# Side-chain replacements in a minibinder against a bacterial TIR domain

The chosen site on the TIR domain-containing protein of Ruminococcus gnavus posed a problem of mixed chemistry. Its largely helical surface set aromatic and aliphatic side chains among serines and charged groups, so a binder had to cover nonpolar patches without stranding their polar neighbors. All structures and binding outcomes described here came from computation, and none was measured.

Target sequence: MKVFVSWSGELSCQIAEVLKKWIPCIIQSVDVFFSPEDIEKGDNWDKTISSELSECKYGIICLTSDNTSAPWINFEAGAIAKSLDSKVTALMVNIKPSDIKGPLSRYQATRFERADFFQLIESINKALDTPLDSKVLENTFNAMWDSLELRLWI

Starting minibinder (89 residues): MSSKKEKAKYLARIRRYRRKIEENTKNRKDGKKIFDKFAEILHKIFIEHEDPDDYKEELYDLLKDKANMSEEEVEEFFELLREFYKLSR

The predicted pose of the binder on its target:
Amino acid sequence: MKVFVSWSGELSCQIAEVLKKWIPCIIQSVDVFFSPEDIEKGDNWDKTISSELSECKYGIICLTSDNTSAPWINFEAGAIAKSLDSKVTALMVNIKPSDIKGPLSRYQATRFERADFFQLIESINKALDTPLDSKVLENTFNAMWDSLELRLWI
Amino acid sequence: MSSKKEKAKYLARIRRYRRKIEENTKNRKDGKKIFDKFAEILHKIFIEHEDPDDYKEELYDLLKDKANMSEEEVEEFFELLREFYKLSR
């Protein structure tokens, strides 16, 4: 299953890079896509992005203090949810739920905390054609959680 | 081609225009304002289902006059918006 990570700014890009590596360690059938700036400059970029977006069933919107009021992230979240018929969840990296205003407030928001992040992983698992057993998912998540915290402190 | 595949194609192309606007306005004092207005218009068309023809003059001003895109690029983008609008009705 393809998961698209929407990002805007340095911090959200770093989070997206970490999620691309970390999520498949918990759910091996998930393939995380985000669009690094260098790939966007290639000749066949449009075809690559189009193919990845057409296969996505889930979107993660990385929200930071730098981008929560940005009109672009409002547009992209709505486009993924409505136009691609995909589930969308907001990930709050360095903000609180009270910092989310306007159209983004309609999405389920995940704090960057262990319990909330596990709910995000469960939500992705439910979108699979064949979800992992919930006990297997929880055990793998618990084993991998410390590695996520360690990667993000670098 | 399925409706999702066509919509994905249009969204991929819109992201390319995002990059062009950012590159062409990076040295302008009002570059952020130009980009923010572009994104607001896209939200109105794609999410609020407003007619792209209602934004034609404003898009030409933003893209051609302020972001220094060629007339051909702006016309291509406007045709992209019209095609997406038809798919979303």

The binder met the site mainly through helices 1 and 2. Each candidate was built on, and compared with, the baseline, meaning the best design up to that point. Residues belong to the binder unless labeled as the target's.

## E23N

E23, in helix 1, only grazed target K41. Its replacement by asparagine was predicted to be neutral, and the baseline stayed. N23 made no lasting contact, suggesting that little depended on this peripheral glutamate.

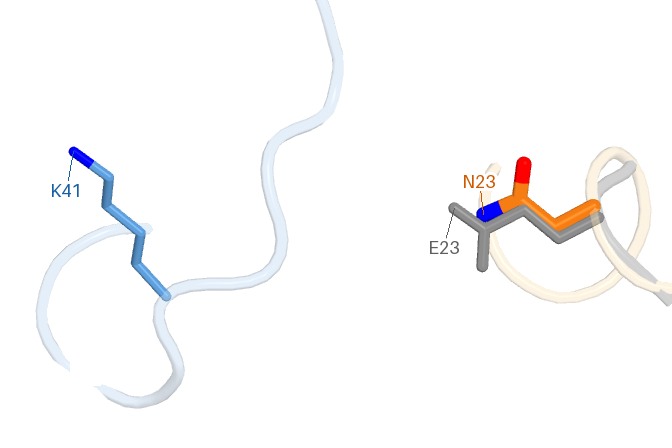
E23N near target K41, with the old side chain in gray, the new one in orange and target residues in blue. Dashes in these pictures mark polar contacts in a single prediction; a bond that most other predictions lack is treated as absent in the text.

## R19A and H43Y

R19 lay against target E40 and K41 and hydrogen-bonded to the former's backbone, while H43, in helix 2, rested on target N74, F75 and P103. The candidate was a better predicted binder and became the baseline. A19 gave up the arginine's contacts, whereas Y43 kept the histidine's and added a hydrogen bond to target R106. The longer, hydroxyl-tipped ring may explain the gain, although neither replacement was tested alone.

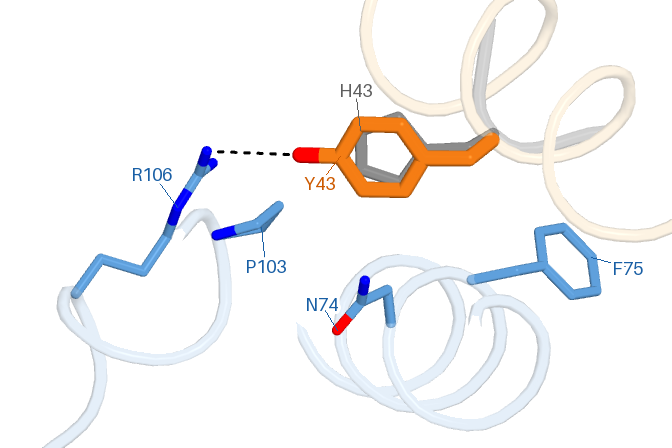
H43Y with target N74, F75, P103 and R106.

## A39E and F84P

A39 sat against target P71 and W72, and F84, in helix 4, touched target S83. This pair came out far behind in the prediction and was discarded. No reliable binding arrangement emerged, so contacts could not be assigned. A carboxylate against nonpolar rings and a proline within a helix were both plausible causes.

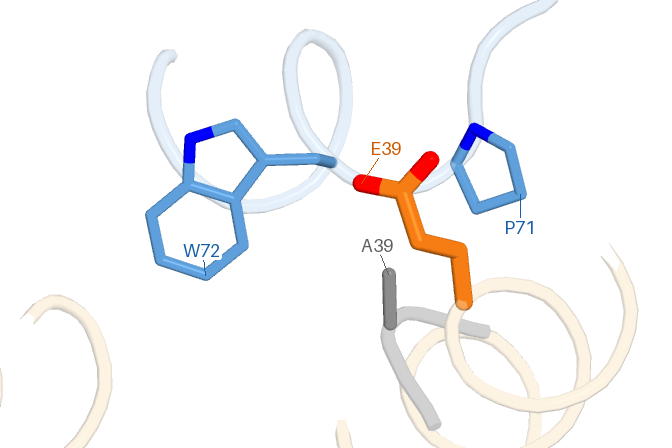
A39E with target P71 and W72.

## A8I and F35V

A8, in helix 1, nestled against target L53 and S54, and F35 leaned on target W72. Together the replacements were predicted to be strongly deleterious. I8 additionally reached target S50 and L84, but V35 lost its contact, and hydrogen bonds from K4 and K9 disappeared. Crowding at position 8, loss of aromatic packing, or both may have been responsible.

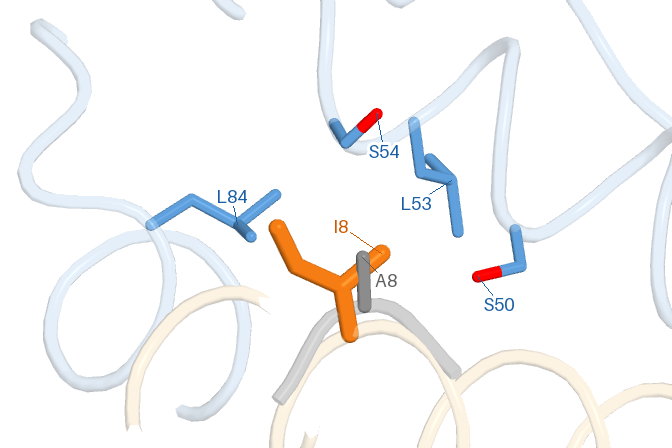
A8I with target S50, L53, S54 and L84.

## I14F and A39M

I14 covered target W72 and F75, and A39 adjoined target P71 and W72. The result was a poorer predicted binder, leaving the baseline unchanged. M39 extended to target F75, but F14 held no stable contact and Y43 lost that same target ring. The larger side chains may have disturbed a closely fitted patch.

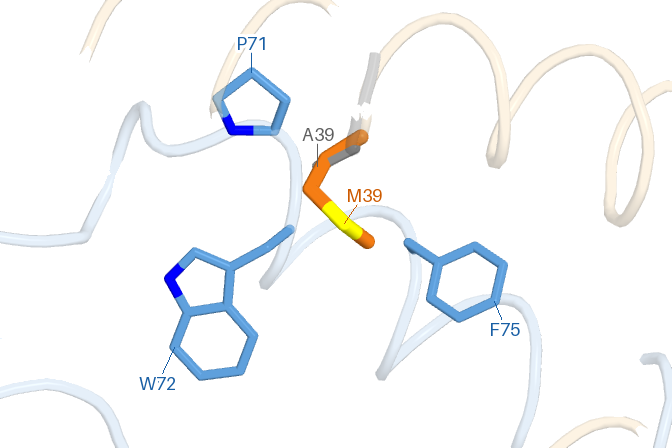
A39M with target P71, W72 and F75.

## I47Y

I47, in helix 2, lay over target G78. Tyrosine here came out level in the prediction and was not kept. Y47 spread across target F75, G78, A79 and K82, and hydrogen-bonded to target S83 and the backbone of target A79. The contacts did not explain why this broader footprint brought no advantage.

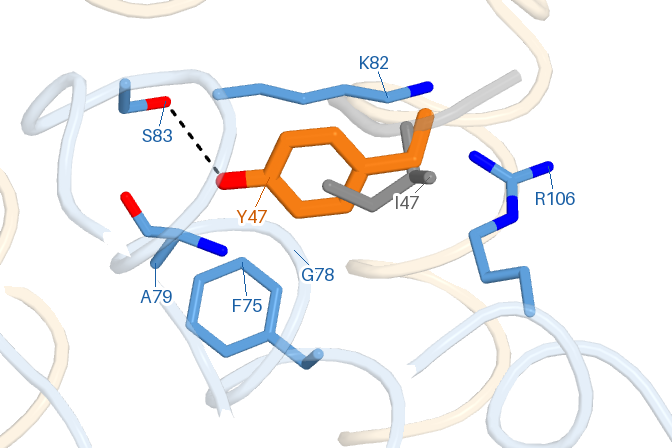
I47Y with target F75, G78, A79, K82, S83 and R106.

## E22L and I47V

E22 had no persistent partner on the target, and I47 covered target G78. The combination was predicted to be beneficial, and both replacements entered the baseline. L22 also stayed clear of the target, while V47 retained target G78 and formed a backbone hydrogen bond with target K82. R15 lost its packing on target W72. Valine may have allowed a closer approach, or leucine may have stabilized helix 1; their effects were not separated.

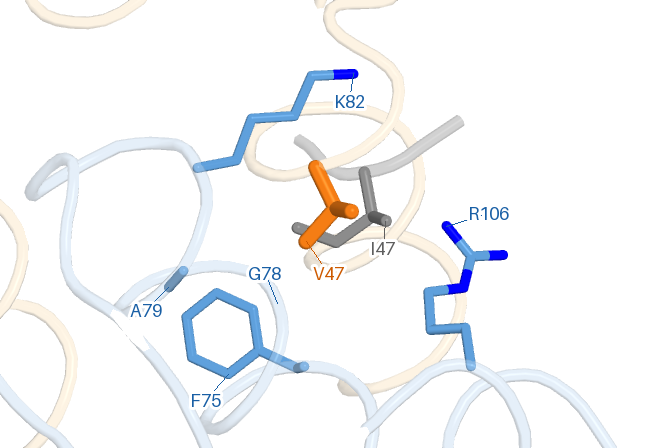
I47V with target F75, G78, A79, K82 and R106.

## E23R

E23 made no regular contact in this baseline. Reversing its charge was predicted to be neutral, so glutamate remained. R23 formed a salt bridge with target E40, but an ion pair at the rim, competing with water, probably offered little.

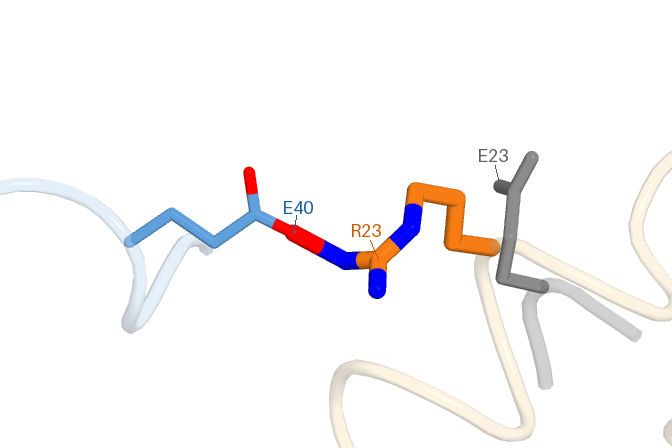
E23R with target E40.

## K4Y and F46V

K4 packed against target S54 and L84 and hydrogen-bonded to the backbone of target C56 and L84. F46 rested on target F75 and made a backbone hydrogen bond with target S83. The candidate came out behind in the prediction. Y4 exchanged the lysine's hydrogen bonds for one to target D85. V46 touched target F75 and A79, but L11 and I14 both lost target F75. Weaker anchoring or looser packing could have accounted for the decline.

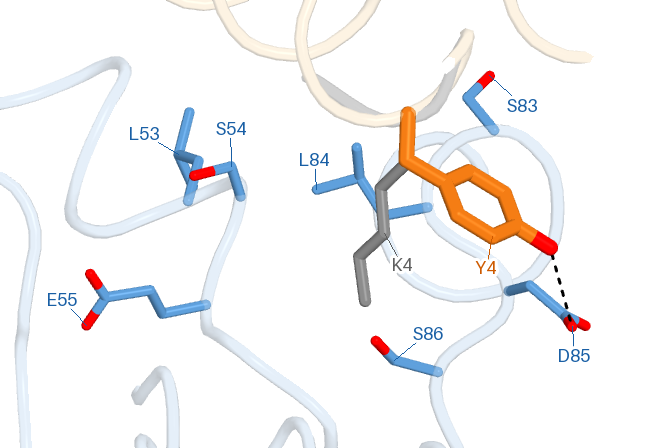
K4Y with target L53, S54, E55, S83, L84, D85 and S86.

## A39L and F46W

A39 bordered target P71 and W72, while F46 met target F75 and S83. Enlarging both gave a much poorer predicted binder. L39 added target F75, and W46 kept that ring but lost the hydrogen bond to target S83. Every larger residue at position 39 had accompanied a setback, consistent with limited room, though always alongside a second replacement.

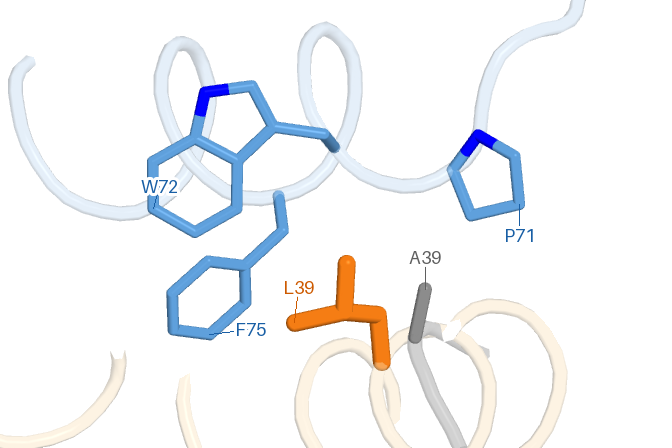
A39L with target P71, W72 and F75.

## K4R and F84L

K4 bonded to the backbone of target C56 and L84, and F84 touched target S83. The pair was predicted to be strongly deleterious. R4 preserved both bonds and added one to the backbone of target S54, whereas L84 of the binder no longer reached the target. L11 lost target F75, and R15 lost target W45. The phenylalanine may have supported the surrounding fold, but arginine's bulk could not be excluded as a cause.

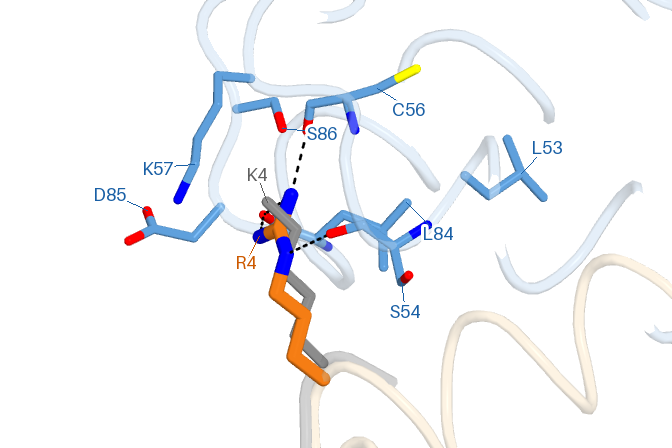
K4R with target L53, S54, C56, K57, L84, D85 and S86.

## L11I

L11, in helix 1, occupied a nonpolar patch formed by target F75, A79 and L84. Its isomer was an equally good predicted binder and was not adopted. I11 traded target F75 for target L53, apparently exchanging one hydrophobic contact for a comparable one.

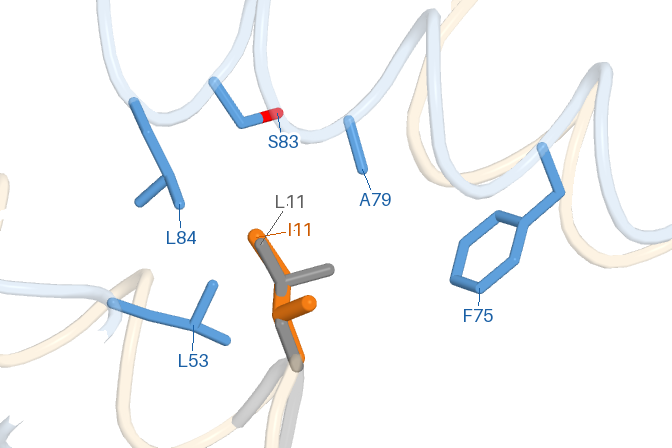
L11I with target L53, F75, A79, S83 and L84.

## A8H and L42M

A8 faced target L53 and S54, and L42 lay on target F75. In the prediction, this candidate fell far behind. M42 kept its partner and H8 gained hydrogen bonds to target S50, but K4 lost its packing on target S54. New salt bridges, from R13 to target D46 and from R18 to target E37, suggested that the bulky imidazole might have shifted helix 1.

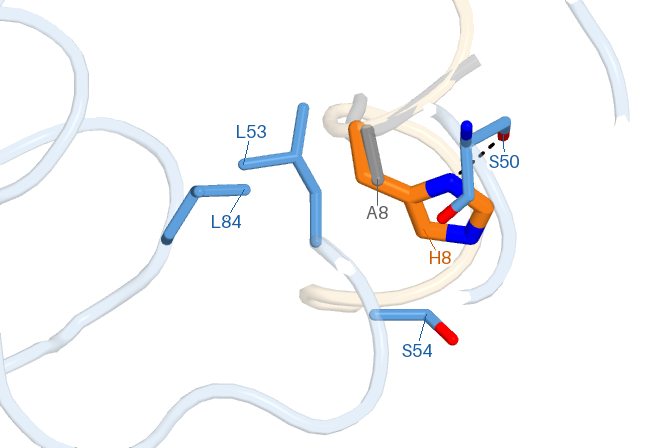
A8H with target S50, L53, S54 and L84.

## A8Q

Here only A8, with its methyl against target L53 and S54, was replaced. Glutamine made a far poorer predicted binder. Q8 touched target S54 and L84 but not target L53, and K4 lost both its packing on target S54 and its bond to the backbone of target C56. Together with the isoleucine and histidine candidates, this implied that the helices approached too closely here for a large side chain, polar or not.

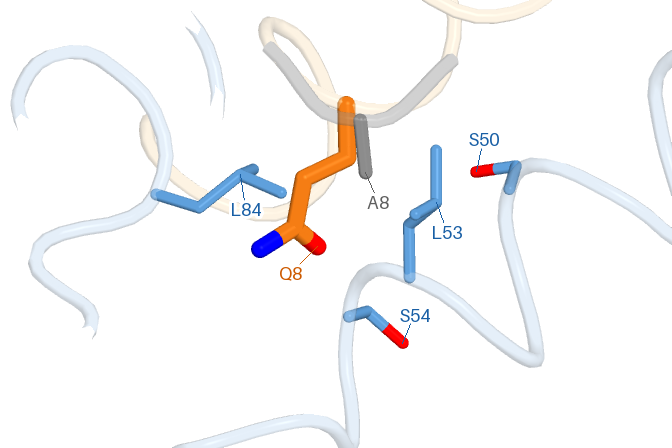
A8Q with target S50, L53, S54 and L84.

## K7P and R13K

K7 lay against target S83, and R13 merely brushed target D46. The replacements were predicted to be deleterious and were dropped. P7 and K13 kept those same contacts, which therefore did not explain the result. Proline, lacking an amide hydrogen, may have destabilized helix 1.

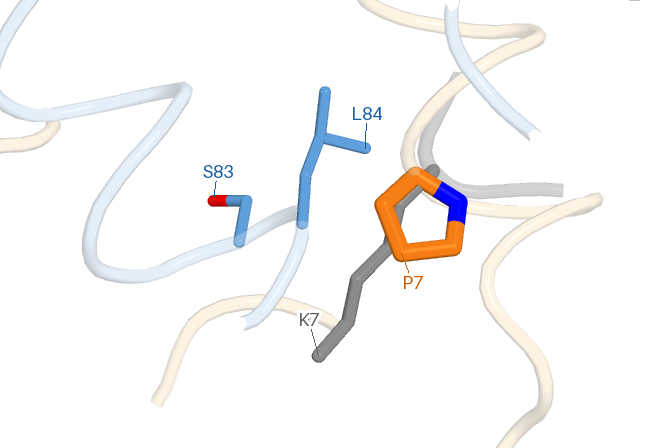
K7P with target S83 and L84.

## R15Y

R15 packed on target W45, hydrogen-bonded to target S35 and formed a salt bridge with target E76. Tyrosine came out ahead in the prediction and joined the baseline. Y15 contacted target S35, W45, W72 and E76, hydrogen-bonding to the glutamate, and L42 gained target W72. The ring probably suited the two tryptophans, while its hydroxyl still gave the carboxylate a partner.

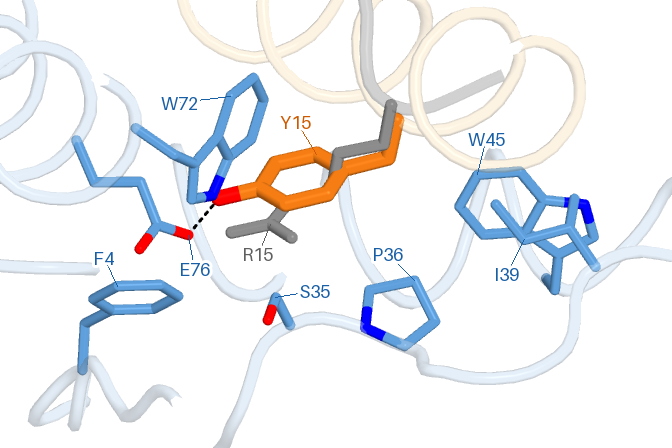
R15Y with target F4, S35, P36, I39, W45, W72 and E76.

## R16M and A39Q

R16 formed salt bridges with target D43 and D46 and lay along target W45, while A39 abutted target P71 and W72. This candidate was a poorer predicted binder and was set aside. M16 retained only target W45, and Q39 only target W72. Y15, F35 and D36 also lost contacts. Removing the charge beside two aspartates, crowding position 39, or both likely contributed.

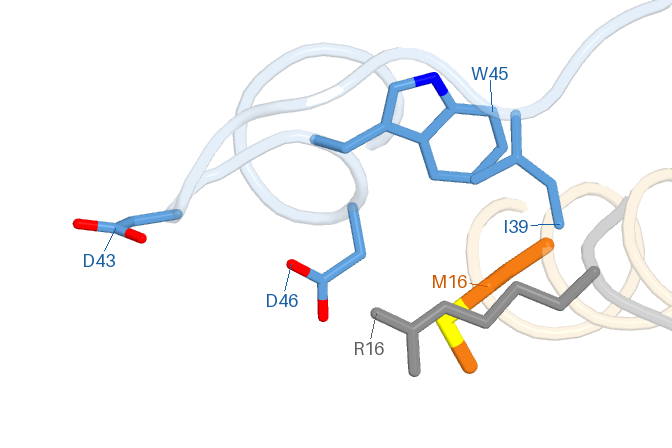
R16M with target I39, D43, W45 and D46.

## The resulting design

The best design carried R15Y, R19A, E22L, H43Y and I47V. It was a far better predicted binder than the starting design, with a confidently modelled interface.

Final sequence: MSSKKEKAKYLARIYRYRAKILENTKNRKDGKKIFDKFAEILYKIFVEHEDPDDYKEELYDLLKDKANMSEEEVEEFFELLREFYKLSR

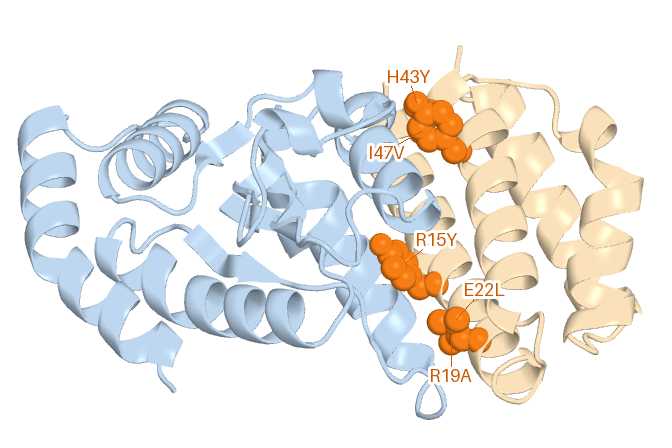
The final complex, with the target in pale blue, the binder in pale orange and side chains that differ from the start as orange spheres.

## What the predictions favored

The predictions favored nonpolar coverage of target W72 and F75, supplied by I14, F35, L42 and F46, with leucine or isoleucine at position 11 against target A79 and L84. Tyrosine suited position 15, where it combined aromatic packing with a hydrogen bond to target E76, and this was the only gain traced to a single replacement. Y43, reaching target R106, and the compact V47, over target G78, each belonged to a favored pair.

Alanine was preferred at position 8 and, less conclusively, at 39. Paired replacements also argued for keeping K4 against the target backbone, a positive charge at 16 beside target D43 and D46, and phenylalanine at 84. The predictions discouraged bulk where the helices met closely and, tentatively, proline within helices. Extra contacts from R23 or Y47 brought no predicted benefit.